Edits to an antibody Fv against glutaredoxin-S16

The target is the glutaredoxin domain of the chloroplastic bifunctional monothiol glutaredoxin-S16 from Arabidopsis thaliana.

Target sequence: EELIDRLVKESKVVAFIKGSRSAPQCGFSQRVVGILESQGVDYETVDVLDDEYNHGLRETLKNYSNWPTFPQIFVKGELVGGCDILTSMYENGELANILN

Starting Fv, numbered sequentially along each chain: VH: EVQLVESGGGLVQPGGSLRLSCAASGFSFNIYAMNWVRQAPGKGLEWVGEIGPFGPSETTHYAESVKGRFTISRDDSKNSLYLQMNSLKTEDTAVYYCARLELLSEPEGLEAYALDPWGQGTTVTVSS VL: DIVMTQTPLSLSVTPGQPASISCKSSQSLQDSDGNTYFNWVLQKPGQSPQRLIYEVSNRASGVPDRFSGSGSGTDFTLKISRVEAEDVGVYYCMQVRELITFGQGTKLEIK

Predicted structure:
């Protein structure tokens, strides 16, 4: 959890996704990456399926955030939500305000 | 309300070309994969192809029966999906539908895909 | 390509009686995460196709609860507990695990 806390606080926008930024491994992660790319903001992704670097991350992150699913998007160190919430913000025009 | 409206159908000779359009409204077009599905007279549904979301480098896939002859493209700034049909054959005669590939949430983070909505279709007749 | 095989291809039902449609896929539609990429589509006479059931058993909005879907892996079933006149049309199963394919369709008629 100390590593997770540091990761979400070091970058303004951090998305914990299944797969990489260039190769998302599920439709929800693909949608999150696409939405974030469309906003033109700096963001970081962390692959929760990467056992070599991120072993145990999925389960630890569920406890840290109290959120049971992936992707999870953090802005300014705070959980915004998953794919459904990010999509809603994008569609209603609120996302740009939240990301800045 | 979410809507898809196809246009551009008509009568064309074998070997000819035709371009179909699908105008989308009521949703954020650029985040959805889009599909073309056709139905020959008196026949069942046949998938034609798909184009993934986001930008000009999005992935396309085609049914073997149309590969090399049909090209799917999209213009996200115009909320429009296109089907360019070349080297048309009589067996391409059909009603052509566009359909949105929706991604739905399920418990435990499961994902579900479905085609919804479908357009009303545009008719292509390939005949001498 | 994943082949989708429906049975029966035609079904004539007395109003108020049940109906059952079977669909088999040539490969499993379930992935390692437990997603099952199987849907039912209905095309009523003179209309465009419409979503009926998604991910095996979930009814689309507005679909009456007399429709139910079940199955797993390669074997799937659509049931209508009491057929009504508005249920006439052609029912297609479809898979979305790979390049989309449809079953041949099952035409439901009232006798």

Every structure and binding outcome described here is computed, not measured.

Design 1. Heavy-chain N30W and L103E together are predicted to make a far poorer binder than the starting Fv, which remains the working design. Before the edits, heavy-chain N30 in CDR-H1 hydrogen-bonds to target Y90, and heavy-chain L103 in CDR-H3 rests against target G27, F28 and R31. The edited Fv cannot be placed reliably on the target, so its contacts are unknown. Tryptophan may be too bulky to replace a small polar residue, and glutamate is costly to bury where leucine fits, but either edit could be responsible.

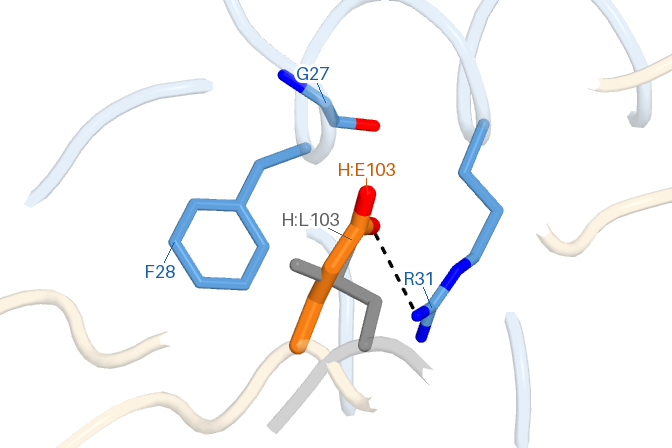
Heavy-chain L103E beside target G27, F28 and R31, with the old side chain in gray, the new one in orange and target residues in blue. The close-ups each come from a single predicted structure, whose polar contacts are dashed; only those that persist from model to model count as bonds in the text.

Design 2. With heavy-chain S28H in place, the Fv roughly matches the working design in predicted binding. Serine at this CDR-H1 position touches target Y90 and E91, while histidine keeps only E91. Elsewhere, heavy-chain I31, P53 and E58 gain contacts with target E91, R31 and S22, respectively. These gains may offset the loss, and the edit is not kept.

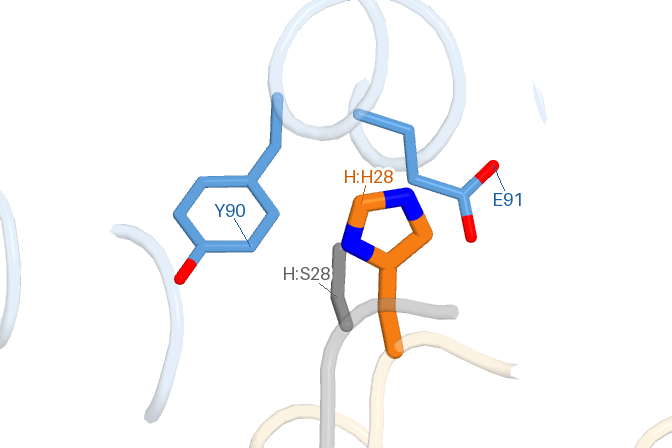
Heavy-chain S28H with target Y90 and E91.

Design 3. The heavy-chain E111L variant is expected to bind about as strongly as the working design. This CDR-H3 glutamate lies against target C26 and F28 and hydrogen-bonds to the backbone of target G27. A leucine side chain cannot make that bond and instead meets target F28 and T69. Heavy-chain L103 also loses target G27, but new contacts, including a hydrogen bond from heavy-chain Y32 to target E91, may compensate. The glutamate stays.

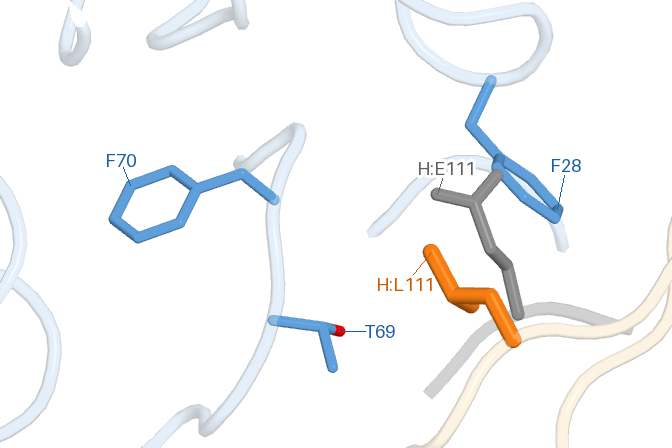
Heavy-chain E111L with target F28, T69 and F70, with the old binder laid onto the new pose.

Design 4. The mutant carrying heavy-chain S28F, F54L, E102D and L110S is predicted to bind less avidly than the working design. The edited residues keep their partners: heavy-chain 28 still meets target Y90 and E91, 54 meets target G34, 110 grazes target F28, and 102 has no lasting contact. Heavy-chain P56 and S105 even gain some packing. The contacts do not explain the decline, and all four edits are dropped.

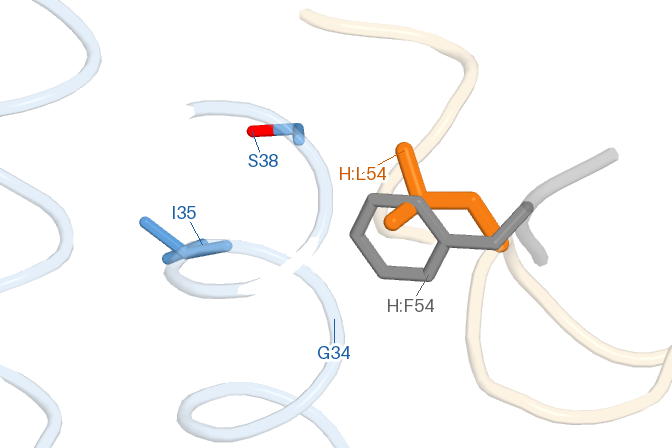
Heavy-chain F54L with target G34, I35 and S38.

Design 5. Against the working design, heavy-chain N30M, I31D, F54N and G109L are predicted to leave a far poorer binder. In that order, the original residues hydrogen-bond to target Y90, pack against R31 and Y90, cover G34, and brush F28 and T69. No dependable pose emerges for the variant. Replacing two hydrophobic contact residues with polar ones while removing a hydrogen-bonding amide plausibly undermines the CDR-H1 and CDR-H2 contacts, though no single edit can be blamed. None is carried forward.

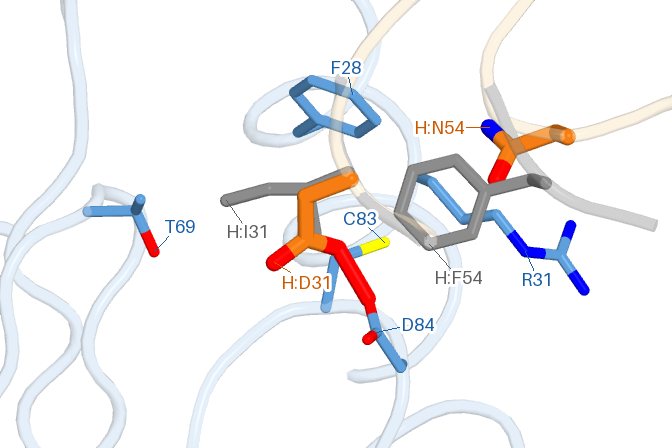
Heavy-chain I31D and F54N with target F28, R31, T69, C83 and D84, with the old binder laid onto the new pose.

Design 6. With heavy-chain P53N, the Fv is predicted to underperform the working design. This CDR-H2 proline only skims target Q30, and the variant's placement is too uncertain to assign contacts to asparagine. Proline restricts the backbone, so its value may lie in shaping the loop that presents heavy-chain F54. The proline stays.

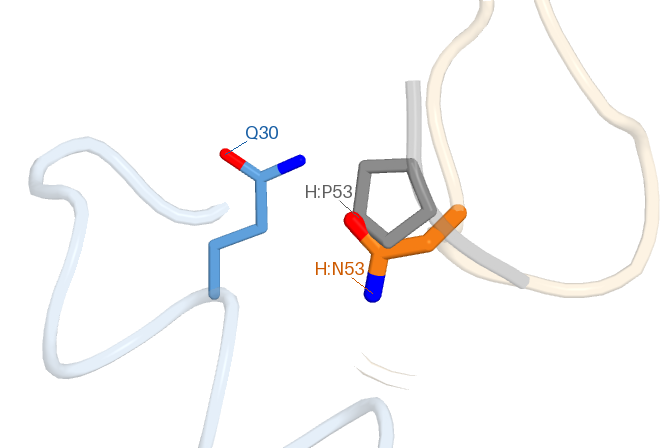
Heavy-chain P53N with target Q30.

Design 7. The variant with heavy-chain S28T and light-chain D33E is expected to bind more strongly, and it becomes the working design. Threonine retains serine's packing against target Y90 and E91 and adds a hydrogen bond to E91. In CDR-L1, light-chain D33 has no stable partner, whereas glutamate forms salt bridges with target K18 and R58. Its extra methylene probably brings the same negative charge within reach of these basic residues. Both edits add contacts, so their contributions cannot be separated.

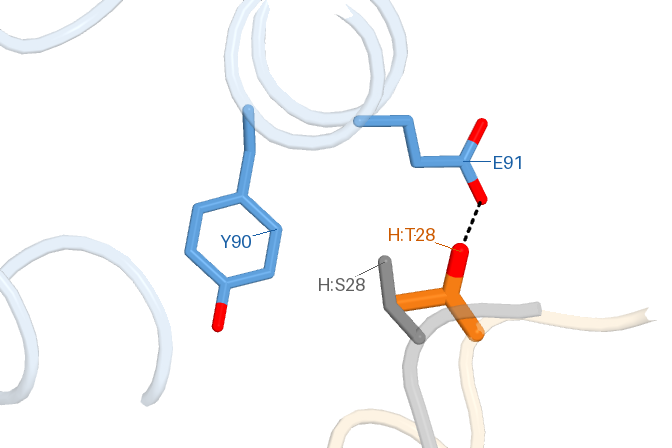
Heavy-chain S28T with target Y90 and E91.

Design 8. The heavy-chain T28F mutant is predicted to bind less avidly than the new working design. Phenylalanine still touches target E91, but it loses threonine's hydrogen bond there and the packing against target Y90. This single edit suggests that a small hydroxyl-bearing side chain suits this stretch of helix better than a large nonpolar ring. Threonine is retained.

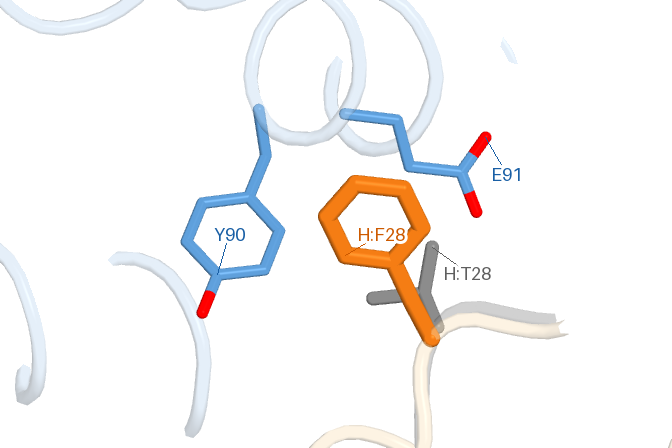
Heavy-chain T28F with target Y90 and E91.

Design 9. Heavy-chain S105G and L110S, both in CDR-H3, are predicted to leave binding essentially unchanged. Both original residues graze target F28, and heavy-chain S105 also grazes target D84. Afterward, only the glycine's light touch on F28 remains. Heavy-chain P107 gains a backbone hydrogen bond to target K18 and packing against target F28 and T69, while light-chain E33 loses both salt bridges. One set of contacts appears to substitute for another, and the working design does not change.

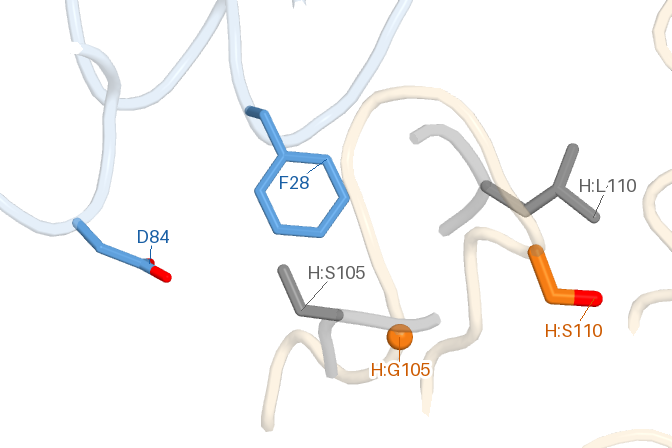
Heavy-chain S105G and L110S with target F28 and D84.

Design 10. With heavy-chain L103P, L110S and E111D and light-chain V96S in place, the Fv falls far below the working design in predicted binding. Beforehand, heavy-chain L103 and E111 together cover target C26, G27, F28 and R31, while the other two residues make little or no contact. The variant has no trustworthy pose. Proline may distort CDR-H3, and the shorter aspartate may not reach the backbone of target G27, but neither idea is tested alone. The edits are discarded.

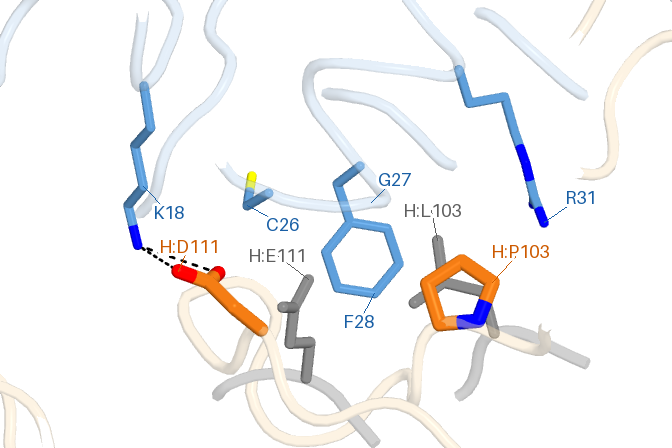
Heavy-chain L103P and E111D with target K18, C26, G27, F28 and R31.

Design 11. The heavy-chain E108T and L110S variant is expected to bind about as strongly as the working design. In CDR-H3, position 108 goes from no lasting contact to brushing target T69, and position 110 grazes target F28 either way. Heavy-chain F54, P56 and S105 gain contacts with target Y90, E37 and D84, respectively, without a clear benefit. Both edited positions seem peripheral, and the working design stands.

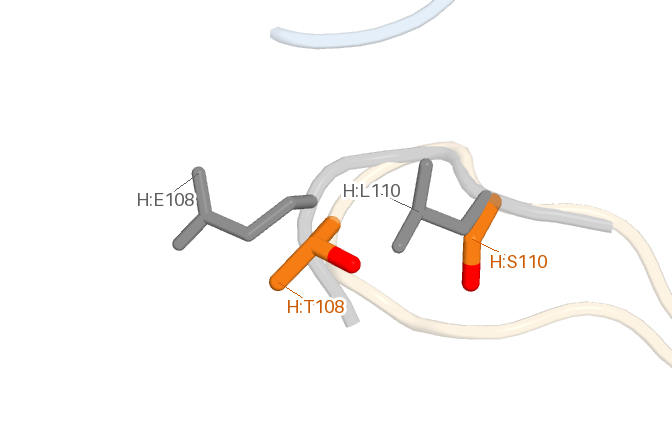
Heavy-chain E108T and L110S, with no target residue close enough to be drawn.

Design 12. The heavy-chain Y32Q mutant is predicted to bind much as the working design does. The CDR-H1 tyrosine lies against target R31, and glutamine replaces that packing with a hydrogen bond to the same residue. Heavy-chain F54 also loses its contact with target S38. Arginine can pair with either an aromatic ring or an amide oxygen, which may explain the even exchange. The edit is not adopted.

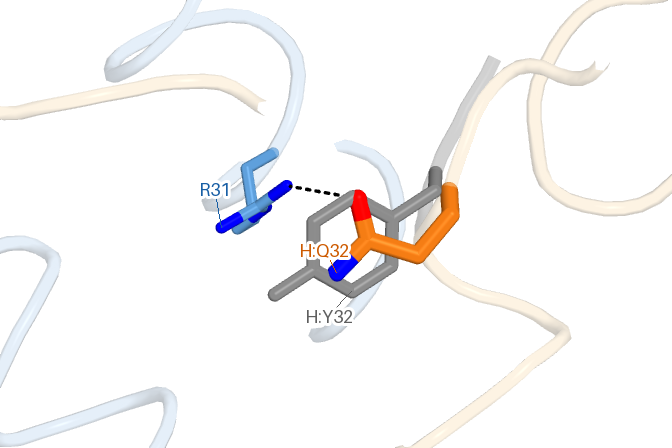
Heavy-chain Y32Q with target R31.

Design 13. Against the working design, heavy-chain T28F and L104P are predicted to give a poorer binder. Phenylalanine again loses target Y90 and the hydrogen bond to target E91. The CDR-H3 proline grazes target F28 as leucine does, but heavy-chain L103 loses target R31 and heavy-chain E111 loses target F28, among other shifts. Since T28F is unfavorable alone in design 8, the proline's own effect is unclear. Neither edit is kept.

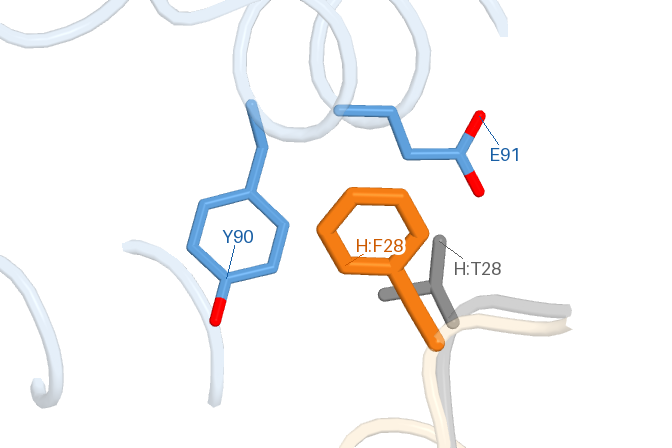
Heavy-chain T28F beside target Y90 and E91.

Design 14. With heavy-chain T28F, L103P, S105G and L110S, the Fv is predicted to underperform the working design by a wide margin. Heavy-chain F28 repeats its earlier losses, and heavy-chain P103 keeps target F28 and R31 but gives up G27. Heavy-chain E111 loses target C26 and its bond to the G27 backbone, while heavy-chain positions 105 and 110 still only skim target F28. Gains elsewhere, including heavy-chain E106 against target F28 and C83, do not make up the difference. Disruption around target G27 plausibly adds to the cost of T28F, and the variant is set aside.

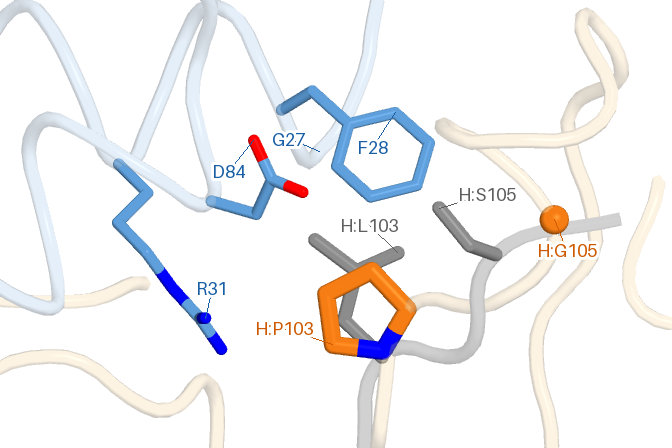
Heavy-chain L103P and S105G with target G27, F28, R31 and D84.

Design 15. The variant with heavy-chain E58S, S105G, E108T and L110S is expected to bind more strongly, and all four edits enter the working design. Heavy-chain 58 in CDR-H2 and 108 in CDR-H3 have no stable contact before or after, while 105 and 110 still just brush target F28. The gain appears at the unedited heavy-chain E106, which now packs against target F28 and C83 and hydrogen-bonds to the C83 backbone, although heavy-chain F54 loses target S38. The edits may let CDR-H3 settle differently, this time with the heavy-chain L103 and E111 contacts intact. Only E58S is previously untried, but the combination is also new, so the credit belongs to the set.

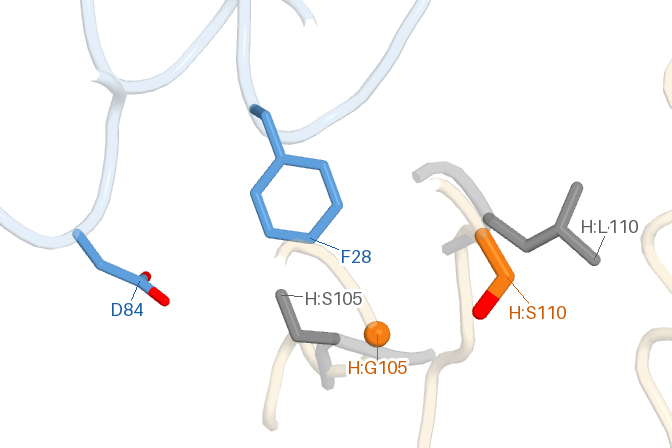
Heavy-chain S105G and L110S beside target F28 and D84.

Design 16. The heavy-chain P107E mutant is predicted to bind slightly more avidly than the working design, and the edit is kept. The CDR-H3 proline lightly touches target T69 and D84, whereas glutamate puts a negative charge near the acidic D84. Like charges ordinarily repel, so this contact does not explain the small gain. Removing proline's backbone constraint might help the neighboring heavy-chain E106 fit.

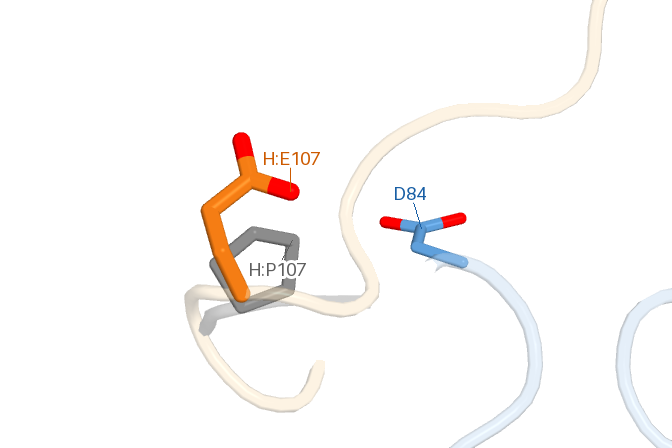
Heavy-chain P107E with target D84.

Design 16 is the best overall, with a confidently modelled interface and far better predicted binding than the start. It carries heavy-chain S28T, E58S, S105G, P107E, E108T and L110S, along with light-chain D33E.

Final Fv: VH: EVQLVESGGGLVQPGGSLRLSCAASGFTFNIYAMNWVRQAPGKGLEWVGEIGPFGPSSTTHYAESVKGRFTISRDDSKNSLYLQMNSLKTEDTAVYYCARLELLGEETGSEAYALDPWGQGTTVTVSS VL: DIVMTQTPLSLSVTPGQPASISCKSSQSLQDSEGNTYFNWVLQKPGQSPQRLIYEVSNRASGVPDRFSGSGSGTDFTLKISRVEAEDVGVYYCMQVRELITFGQGTKLEIK

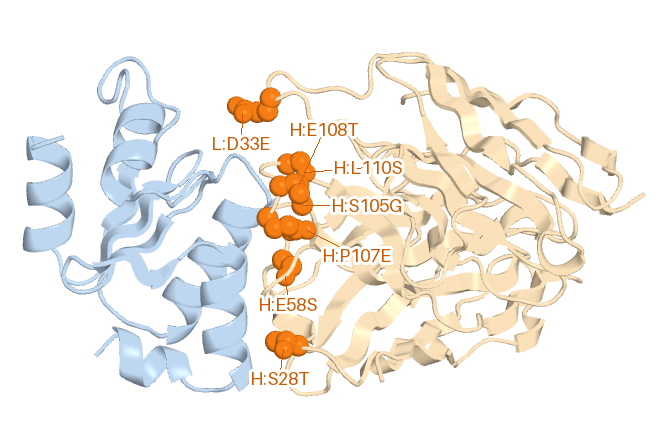
The whole final complex, with the target in pale blue, the binder in pale orange and side chains that differ from the start as orange spheres.

Along the target's helices, the predictions favor small polar residues beside hydrophobic ones. Heavy-chain T28 and N30 hydrogen-bond to target E91 and Y90, respectively. Heavy-chain I31 covers target R31 and Y90, heavy-chain F54 covers target G34 and I35, and heavy-chain L103 covers target G27, F28 and R31.

Around this patch, they favor side chains long enough to reach backbone groups and basic residues. Heavy-chain E106 hydrogen-bonds to the backbone of target C83 and D84, heavy-chain E111 and Y113 bond to that of target G27, and light-chain E33 pairs with target K18 and R58. The bonds from heavy-chain E111 and light-chain E33 appear replaceable when other contacts form, and heavy-chain 32, 105, 108 and 110 tolerate the substitutions tried.

The predictions most directly disfavor phenylalanine at heavy-chain 28 and asparagine in place of heavy-chain P53. They also argue against glutamate or proline at heavy-chain 103, larger nonpolar residues at 30, and polar replacements at 31 and 54, though that evidence comes only from combined edits.